The target is IrrE N-terminal-like domain-containing protein.

Target sequence: MKFKNAKGEKFDIEFRKPNKRFFGEDCDGYCTAKRVVINPDRTDQTQLNTIIHEVAHAFFWDKKEYEIKRYADTMSRLLYNELKWRKSIDKSKEK

Starting antibody Fv, with heavy (HC) and light (LC) chains each numbered sequentially: VH: QVQLKESGPGLVQPSQTLSLTCTVSGFDLEYYSVNWVRQATGRGLEWMGGVNRYGKKAYNSALKSRLTITRDTSKSQVFLKMHSLQSEDTATYYCARGRTYSSHTIDGLDAWGQGTTVTVSS VL: DIQMTQSPASLSASLGETVTIECRASEDIDDFLAWYQQKPGKSPQLLIYNADVLATGVPSRFSGSGSGTQYSLKINSLQSEDVASYFCQHAVFIHQTFGGGTKLELK

The two are predicted to dock like this:
């Protein structure tokens, strides 16, 4: 899965467990200059929060961590808790 | 306009403590890591340690017992102290910044100081 | 700790040739790899990060490739200004290791 930030820079989004030797056991995800990695061993709500958080880093690398965290926490609460947005079921993968 | 400059003594006696300062300009320490890297004459590069944008430290395991890195964000300075110097500590010492999108990653050391040479004489 | 093995240790090439420098990690480093150029008497300069991303201002004749444990730096159409030592580096914040370096000379 791919996206571009505001400068047109390309990023890949990958769903895989972060290497715990590099990032520790509690890593929900991370962002580099070319990719966003999301830990799939988290709840759907945590994954939504992490996607918003790391994609925000890709767009706004010069913002402080607490600003990004508040943005992601607010957006994931609004989308998941208040608006009840949920991940679609991909029936092609369930066979 | 991004600059890093190392400063400190050029000559130190064995068993003494090395104190170096990295003074930075053109960027904010709250957005980048600063890392210390040294190079003995005609040799490879050795990462010593660093401090990330949140003030968290990491050290090369071989040096950790005698190495302390601190920073003062208000002065745009990062400090290195290394105890118990030996002749093999003679090297050029660099500070270099690392760009980060997340607190755990470094997208390379994209700006380096010119280095300061430290000689440990007996 | 992760070991980085760089080869060759030295190499000579002619102007206009393509050269390749290899870097092998002792375990999968997941593209957390950078390449640096160091000219005599100068500080290192970043060429490539994240295995294959060209740093700002670096000529397009430089490219990086590889994955897992095996990575390469390629210099197309060698120029005289490319005479330097080259280093690979594995890096995440808590652990960073340089390769032993490759000294590139003109024939």
């Amino acid at each position: 899965m791919k996206f571009k930030n505001a400068k047109g820079e390309k990023f890949d989004i990958e769903f895989r467990k972060p290497n715990k030797r590099f990032f520790g056991e509690d890593c929900d995800g991370y962002c580099t200059a070319k990719r966003v990695v999301i830990n799939p061993d988290r709840t759907d709500q945590t994954q939504l929060n992490t996607i918003i958080h790391e994609v925000a880093h890709a767009f706004f690398w010069d913002k402080k961590e607490y600003e990004i965290k508040r943005y992601a926490d607010t957006m994931s609460r609004l989308l998941y808790n208040e608006l009840k947005w949920r991940k679609s079921i991909d029936k092609s993968k369930e066979k | 306009q991004v600059q890093l400059k190392e400063s400190g003594p050029g000559l130190v006696q064995p068993s003494q403590t090395l104190s170096l300062t990295c003074t930075v300009s053109g960027f904010d320490l709250e957005y980048y890591s600063v890392n210390w890297v040294r190079q003995a004459t005609g040799r490879g590069l050795e990462w010593m340690g660093g401090v990330n944008r949140y003030g968290k430290k990491a050290y090369n395991s071989a040096l950790k017992s005698r190495l302390t890195i601190t920073r003062d964000t208000s002065k745009s300075q990062v400090f290195l102290k290394m105890h118990s110097l030996q002749s093999e500590d003679t090297a050029t010492y660099y500070c270099a910044r690392g760009r980060t999108y997340s607190s755990h990653t470094i997208d390379g050391l994209d700006a380096w100081g010119q280095g300061t040479t430290v000689t440990v004489s007996s | 700790d992760i070991q980085m093995t760089q080869s060759p240790a030295s190499l000579s090439a002619s102007l206009g040739e393509t050269v390749t420098i290899e870097c092998r990690a002792s375990e999968d480093i997941d593209d957390f790899l950078a390449w640096y150029q160091q000219k005599p008497g100068k500080s290192p300069q970043l060429l490539i990060y994240n295995a294959d991303v060209l740093a700002t201002g670096v000529p397009s004749r430089f490219s990086g490739s590889g994955s897992g444990t095996q990575y390469s730096l390629k210099i197309n159409s060698l120029q005289s200004e490319d005479v330097a030592s080259y280093f690979c580096q594995h890096a995440v914040f808590i652990h960073q290791t340089f390769g032993g370096g490759t000294k590139l000379e003109l024939k």

All structures and changes in binding described here come from computation, not measurement.

What happens if we combine HC Y31I with LC N50Y? HC Y31, in CDR-H1, lies against target D62 and K63 and hydrogen-bonds to the D62 backbone. LC N50, in CDR-L2, contacts target K34, including a backbone hydrogen bond.

Result: Predicted affinity is about the same, so we keep the starting design. The isoleucine touches only target D62, and the tyrosine rests on target T32 and K34. Both hydrogen bonds disappear, perhaps offset by a new salt bridge from LC D31 to target R35.

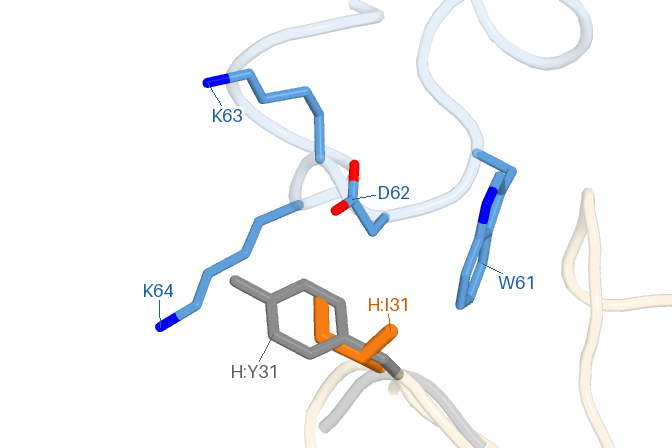
HC Y31I near target W61, D62, K63 and K64, with the old side chain gray, the new one orange and target residues blue. Only one of the repeated predictions is pictured each time, with dashes for its possible hydrogen bonds; some don't hold up in repeat predictions, and the text doesn't count them.

What if HC Y31I is paired with LC V53I? The CDR-L2 valine sits against target K34.

Result: The modelled interface improves, and this becomes the working design. HC I31 now reaches target W61 as well as D62, while LC I53 stays on K34. Added nonpolar contact may explain the gain, though neither mutation is tested alone.

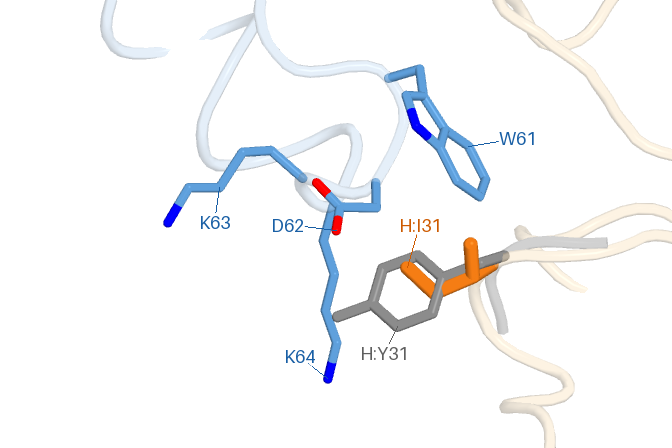
HC Y31I beside target W61, D62, K63 and K64.

How does the working design respond to HC Y101L and LC V92M? HC Y101, in CDR-H3, nestles among target F11, C31, T32, A33, A58 and W61, and makes a backbone hydrogen bond with H57. LC V92, in CDR-L3, touches target F22 and F23.

Result: The pair is predicted to be harmless, but is not adopted. Leucine contacts target C31, T32, H57 and W61, and methionine keeps both phenylalanines. A smaller hydrophobic group apparently suffices in the pocket.

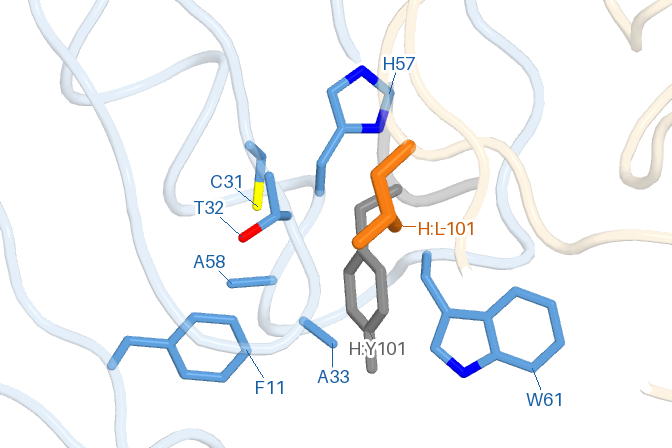
HC Y101L among target F11, C31, T32, A33, H57, A58 and W61.

What about HC Y101S, HC T105L and LC D30Y together? Besides the pocket tyrosine, these replace a CDR-H3 threonine that touches target F23, Y30 and T32 and hydrogen-bonds to the C31 backbone, and a CDR-L1 aspartate salt-bridged to target R16 and R35.

Result: This design is predicted to bind far worse and is discarded. Serine touches target H57 and bonds to the C31 backbone but leaves most of the pocket empty. Leucine keeps the packing without the hydrogen bond, and the new tyrosine meets target F22 in place of the arginines. Any of these losses could contribute.

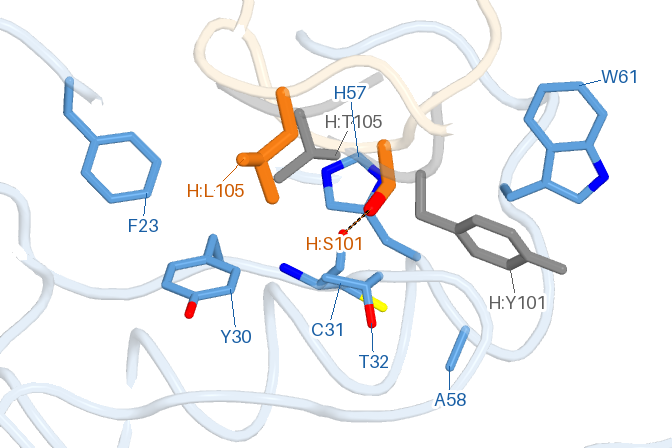
HC Y101S and T105L with target F23, Y30, C31, T32, H57, A58 and W61.

Where do HC Y32F and LC E27H take us? HC Y32, in CDR-H1, leans on target W61, and LC E27, in CDR-L1, forms a salt bridge with target R21.

Result: Predicted affinity hardly moves, and the working design stands. Phenylalanine still meets target W61, and histidine touches R21 without the salt bridge. Neither the hydroxyl nor this charge pair seems essential.

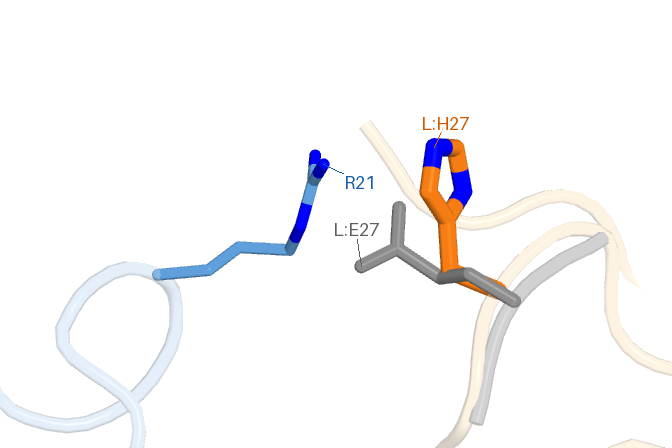
LC E27H next to target R21.

What do you expect from HC S103P with LC N50E? The CDR-H3 serine has no lasting contact with the target, while the asparagine engages only target K34.

Result: Predicted affinity is higher, and both mutations join the working design. LC E50 keeps the K34 contacts, hydrogen-bonds to target T32 and the A33 backbone, and forms a salt bridge with R35. An acid plausibly suits this basic patch. The proline stays off the target, but might help by stiffening its loop.

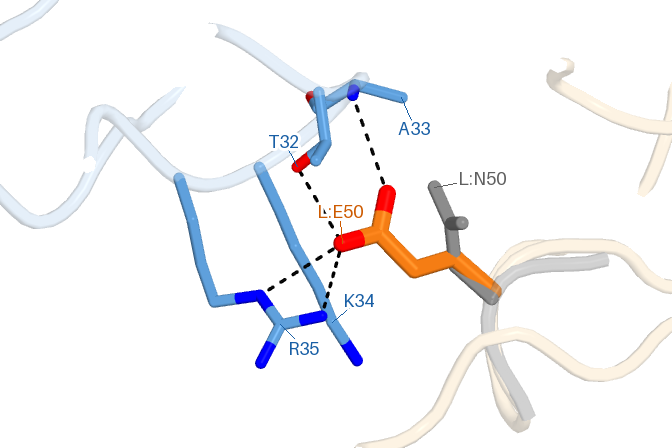
LC N50E with target T32, A33, K34 and R35.

How would LC E27Y and LC F32V fare? The glutamate pairs with target R21, and the CDR-L1 phenylalanine lies against target F22, F23, Y30 and T32.

Result: The modelled interface deteriorates sharply, so both are dropped. Tyrosine rests on target R21 and F22, while valine leaves the aromatic cluster and only grazes R35. Since the R21 salt bridge was dispensable earlier, losing the LC F32 ring is the likelier cause.

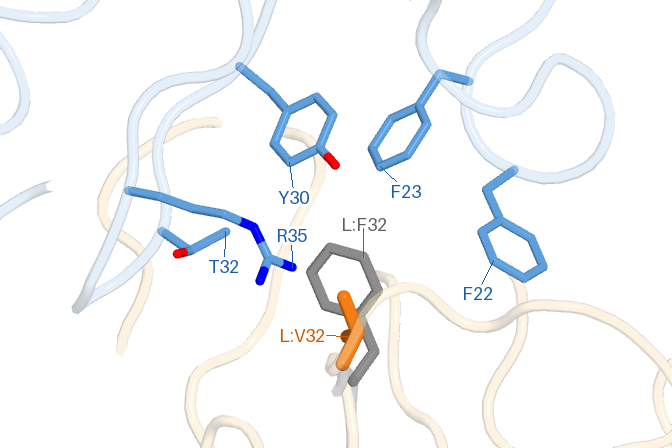
LC F32V with target F22, F23, Y30, T32 and R35.

What follows from HC S102D and HC P103L, neighbors in CDR-H3? The serine brushes target Y30, C31, E54 and H57, and the proline makes no stable contact.

Result: The score is essentially level, and we keep neither. Aspartate rests on target Y30 and bonds to the C31 backbone, but repulsion from nearby target E54 may cancel that benefit. Leucine finds no steady partner.

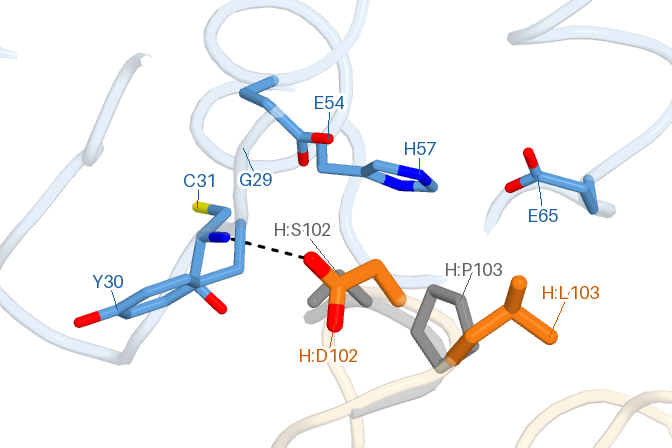
HC S102D and P103L near target G29, Y30, C31, E54, H57 and E65.

What is the effect of HC Y101F with LC D52S? The tyrosine fills the pocket beside target W61, and the CDR-L2 aspartate forms a salt bridge with target K34.

Result: These mutations are predicted to be harmless, though neither is kept. Phenylalanine reproduces the tyrosine's contacts, so the hydroxyl looks unnecessary. Serine scarcely reaches target K34, which may matter little because LC D31 also pairs with that lysine.

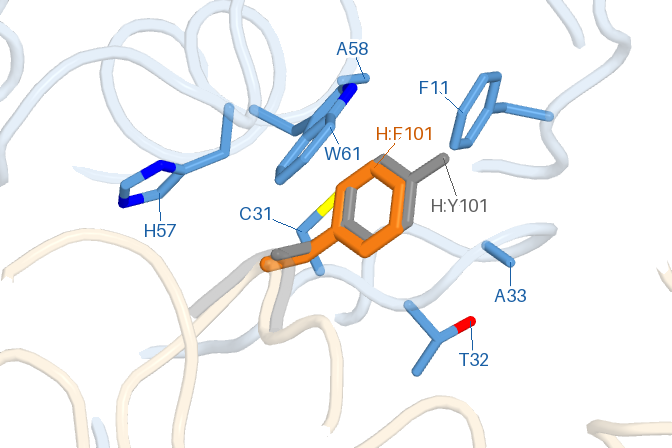
HC Y101F among target F11, C31, T32, A33, H57, A58 and W61.

How about HC K56I, HC T100G and LC I94T? HC K56, in CDR-H2, has no steady target partner. HC T100, in CDR-H3, skims target W61, and LC I94, in CDR-L3, touches target F22.

Result: The design is predicted to bind about as well, and the working design is unchanged. Neither new HC residue holds a target contact, and LC T94 only brushes target F22. These positions appear peripheral.

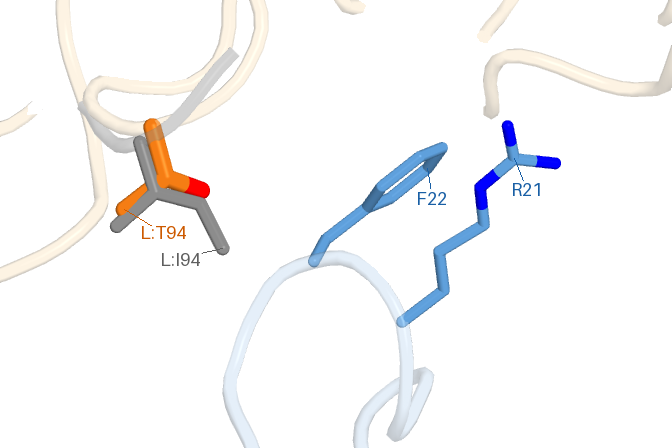
LC I94T near target R21 and F22.

What happens with HC I31V and LC I53S? The HC isoleucine touches target W61 and D62, and the LC isoleucine target A33 and K34.

Result: Predicted affinity is lower, and both isoleucines stay. Valine keeps the same partners, while serine trades its packing for a hydrogen bond to target K34. LC D31 also loses its salt bridge to K34, and LC E50 its bond to the target A33 backbone. An isoleucine at LC 53 may support this polar network, though the smaller valine could share the blame.

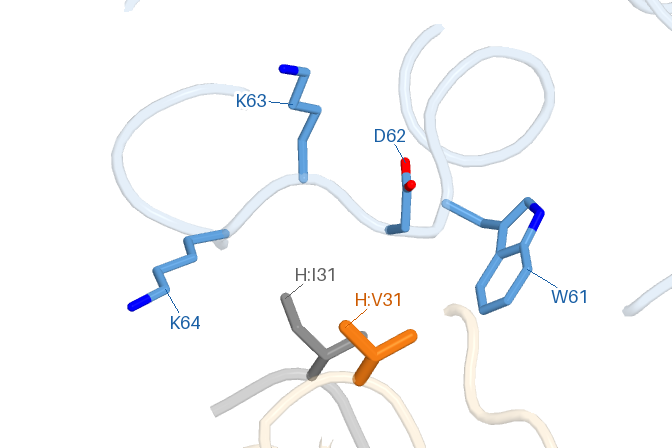
HC I31V beside target W61, D62, K63 and K64.

Where do HC Y54W and LC V92Q lead? The CDR-H2 tyrosine lies against target E65 and hydrogen-bonds to it, and the valine contacts target F22 and F23.

Result: The modelled interface is no better or worse, so neither is carried forward. Tryptophan touches target E65 without the hydrogen bond, and glutamine still meets both phenylalanines. Both sites seem permissive.

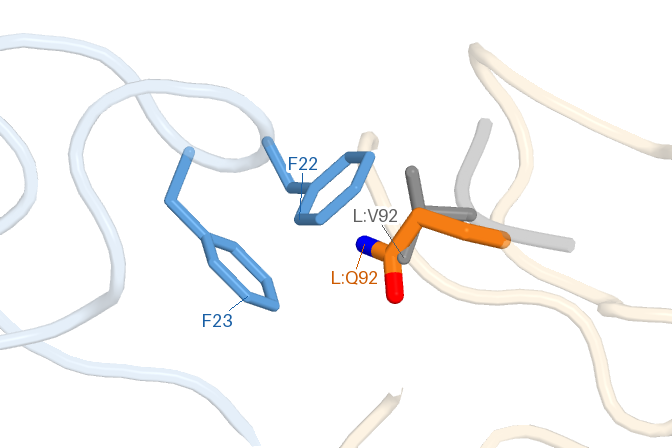
LC V92Q with target F22 and F23.

What would you guess for HC I31Y with HC R99D? The isoleucine contacts target W61 and D62, and the CDR-H3 arginine also lies against W61.

Result: This design is inferior by the score and is set aside. Tyrosine regains its bond to the target D62 backbone and touches K64, but leaves W61. Aspartate touches and hydrogen-bonds to W61, while HC R53 loses its bond to that residue's backbone. The tryptophan may prefer broad cover from isoleucine and arginine to extra polar partners.

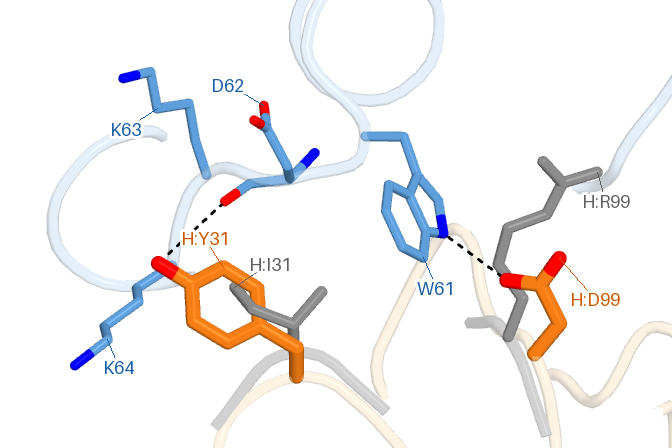
HC I31Y and R99D with target W61, D62, K63 and K64.

What comes of HC T100S, LC D30T and LC E50D? The threonine grazes target W61, LC D30 pairs with target R16 and R35, and LC E50 spans target T32 through R35.

Result: The combination is predicted to be harmful and is not kept. Serine changes little, but LC T30 loses both salt bridges. The shorter LC D50 holds target A33 and K34 while missing T32 and R35. Weaker pairing with the arginines is the probable cause.

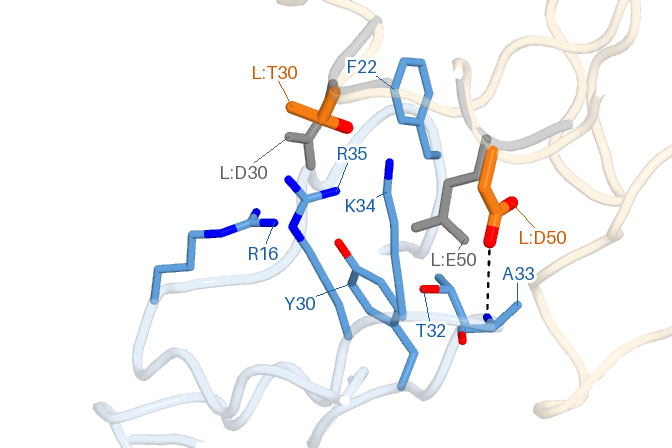
LC E50D and D30T with target R16, F22, Y30, T32, A33, K34 and R35.

How do HC Y54D, HC T100G and LC H95L behave together? The tyrosine hydrogen-bonds to target E65, the threonine skims target W61, and the CDR-L3 histidine has no regular contact.

Result: This design is predicted to bind better and becomes the working design. LC L95 reaches target F22, HC S102 gains a backbone-to-backbone hydrogen bond with target C31, and HC P103 meets target E65. Glycine, itself out of contact, may let CDR-H3 settle, although it brought no gain in its earlier combination. HC D54 sits against target E65, a like-charge pairing that does not explain the improvement.

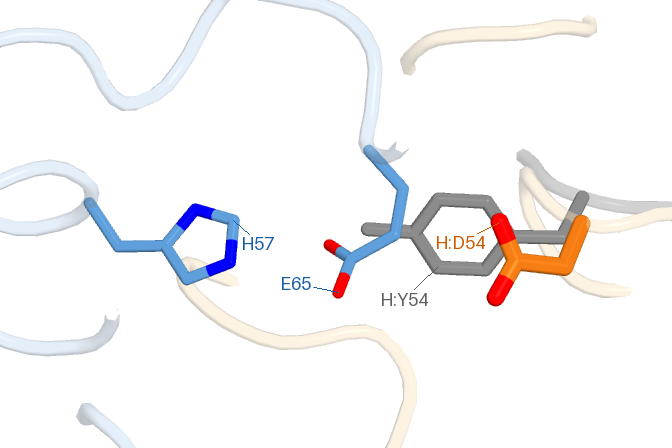
HC Y54D near target H57 and E65.

What about HC E30M with HC Y32F? The CDR-H1 glutamate touches target K64 and forms a salt bridge with it, and the tyrosine rests on target W61.

Result: Predicted affinity is much the same, and we adopt neither. Both new side chains keep their predecessors' packing, and the lost salt bridge apparently contributes little.

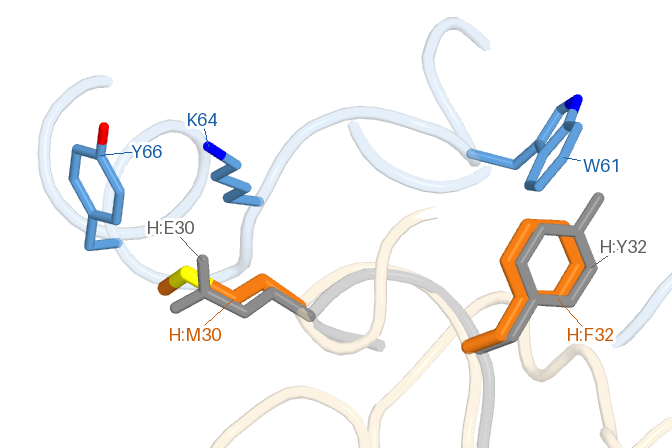
HC E30M and Y32F with target W61, K64 and Y66.

The best design overall carries HC Y31I, Y54D, T100G and S103P, plus LC N50E, V53I and H95L. It is predicted to bind far better than the start, with a confidently modelled interface.

Final sequence: VH: QVQLKESGPGLVQPSQTLSLTCTVSGFDLEIYSVNWVRQATGRGLEWMGGVNRDGKKAYNSALKSRLTITRDTSKSQVFLKMHSLQSEDTATYYCARGRGYSPHTIDGLDAWGQGTTVTVSS VL: DIQMTQSPASLSASLGETVTIECRASEDIDDFLAWYQQKPGKSPQLLIYEADILATGVPSRFSGSGSGTQYSLKINSLQSEDVASYFCQHAVFILQTFGGGTKLELK

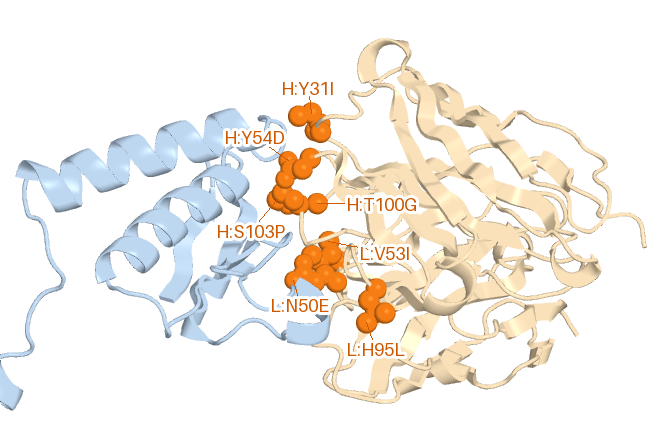
The final complex, with the target pale blue, the binder pale orange and side chains that differ from the start as orange spheres.

So what does this target want? Allowing that mutations were always tested in groups, the predictions favor a sizeable hydrophobic residue at HC 101, in the pocket by target W61, and an aromatic ring at LC 32, against target F23 and Y30. They favor acids facing the basic patch: aspartate at LC 30 for target R16 and R35, and glutamate at LC 50, long enough to reach both T32 and R35.

Around these anchors, the favored designs have isoleucine at HC 31 and LC 53, arginine at HC 99 against target W61, leucine at LC 95 against target F22, and HC S102 and T105 bonded to the target C31 backbone. The salt bridges from HC E30, LC E27 and LC D52 each look replaceable. The predictions argue against emptying the pocket, shrinking LC F32, or removing or shortening the acids that meet target R16 and R35.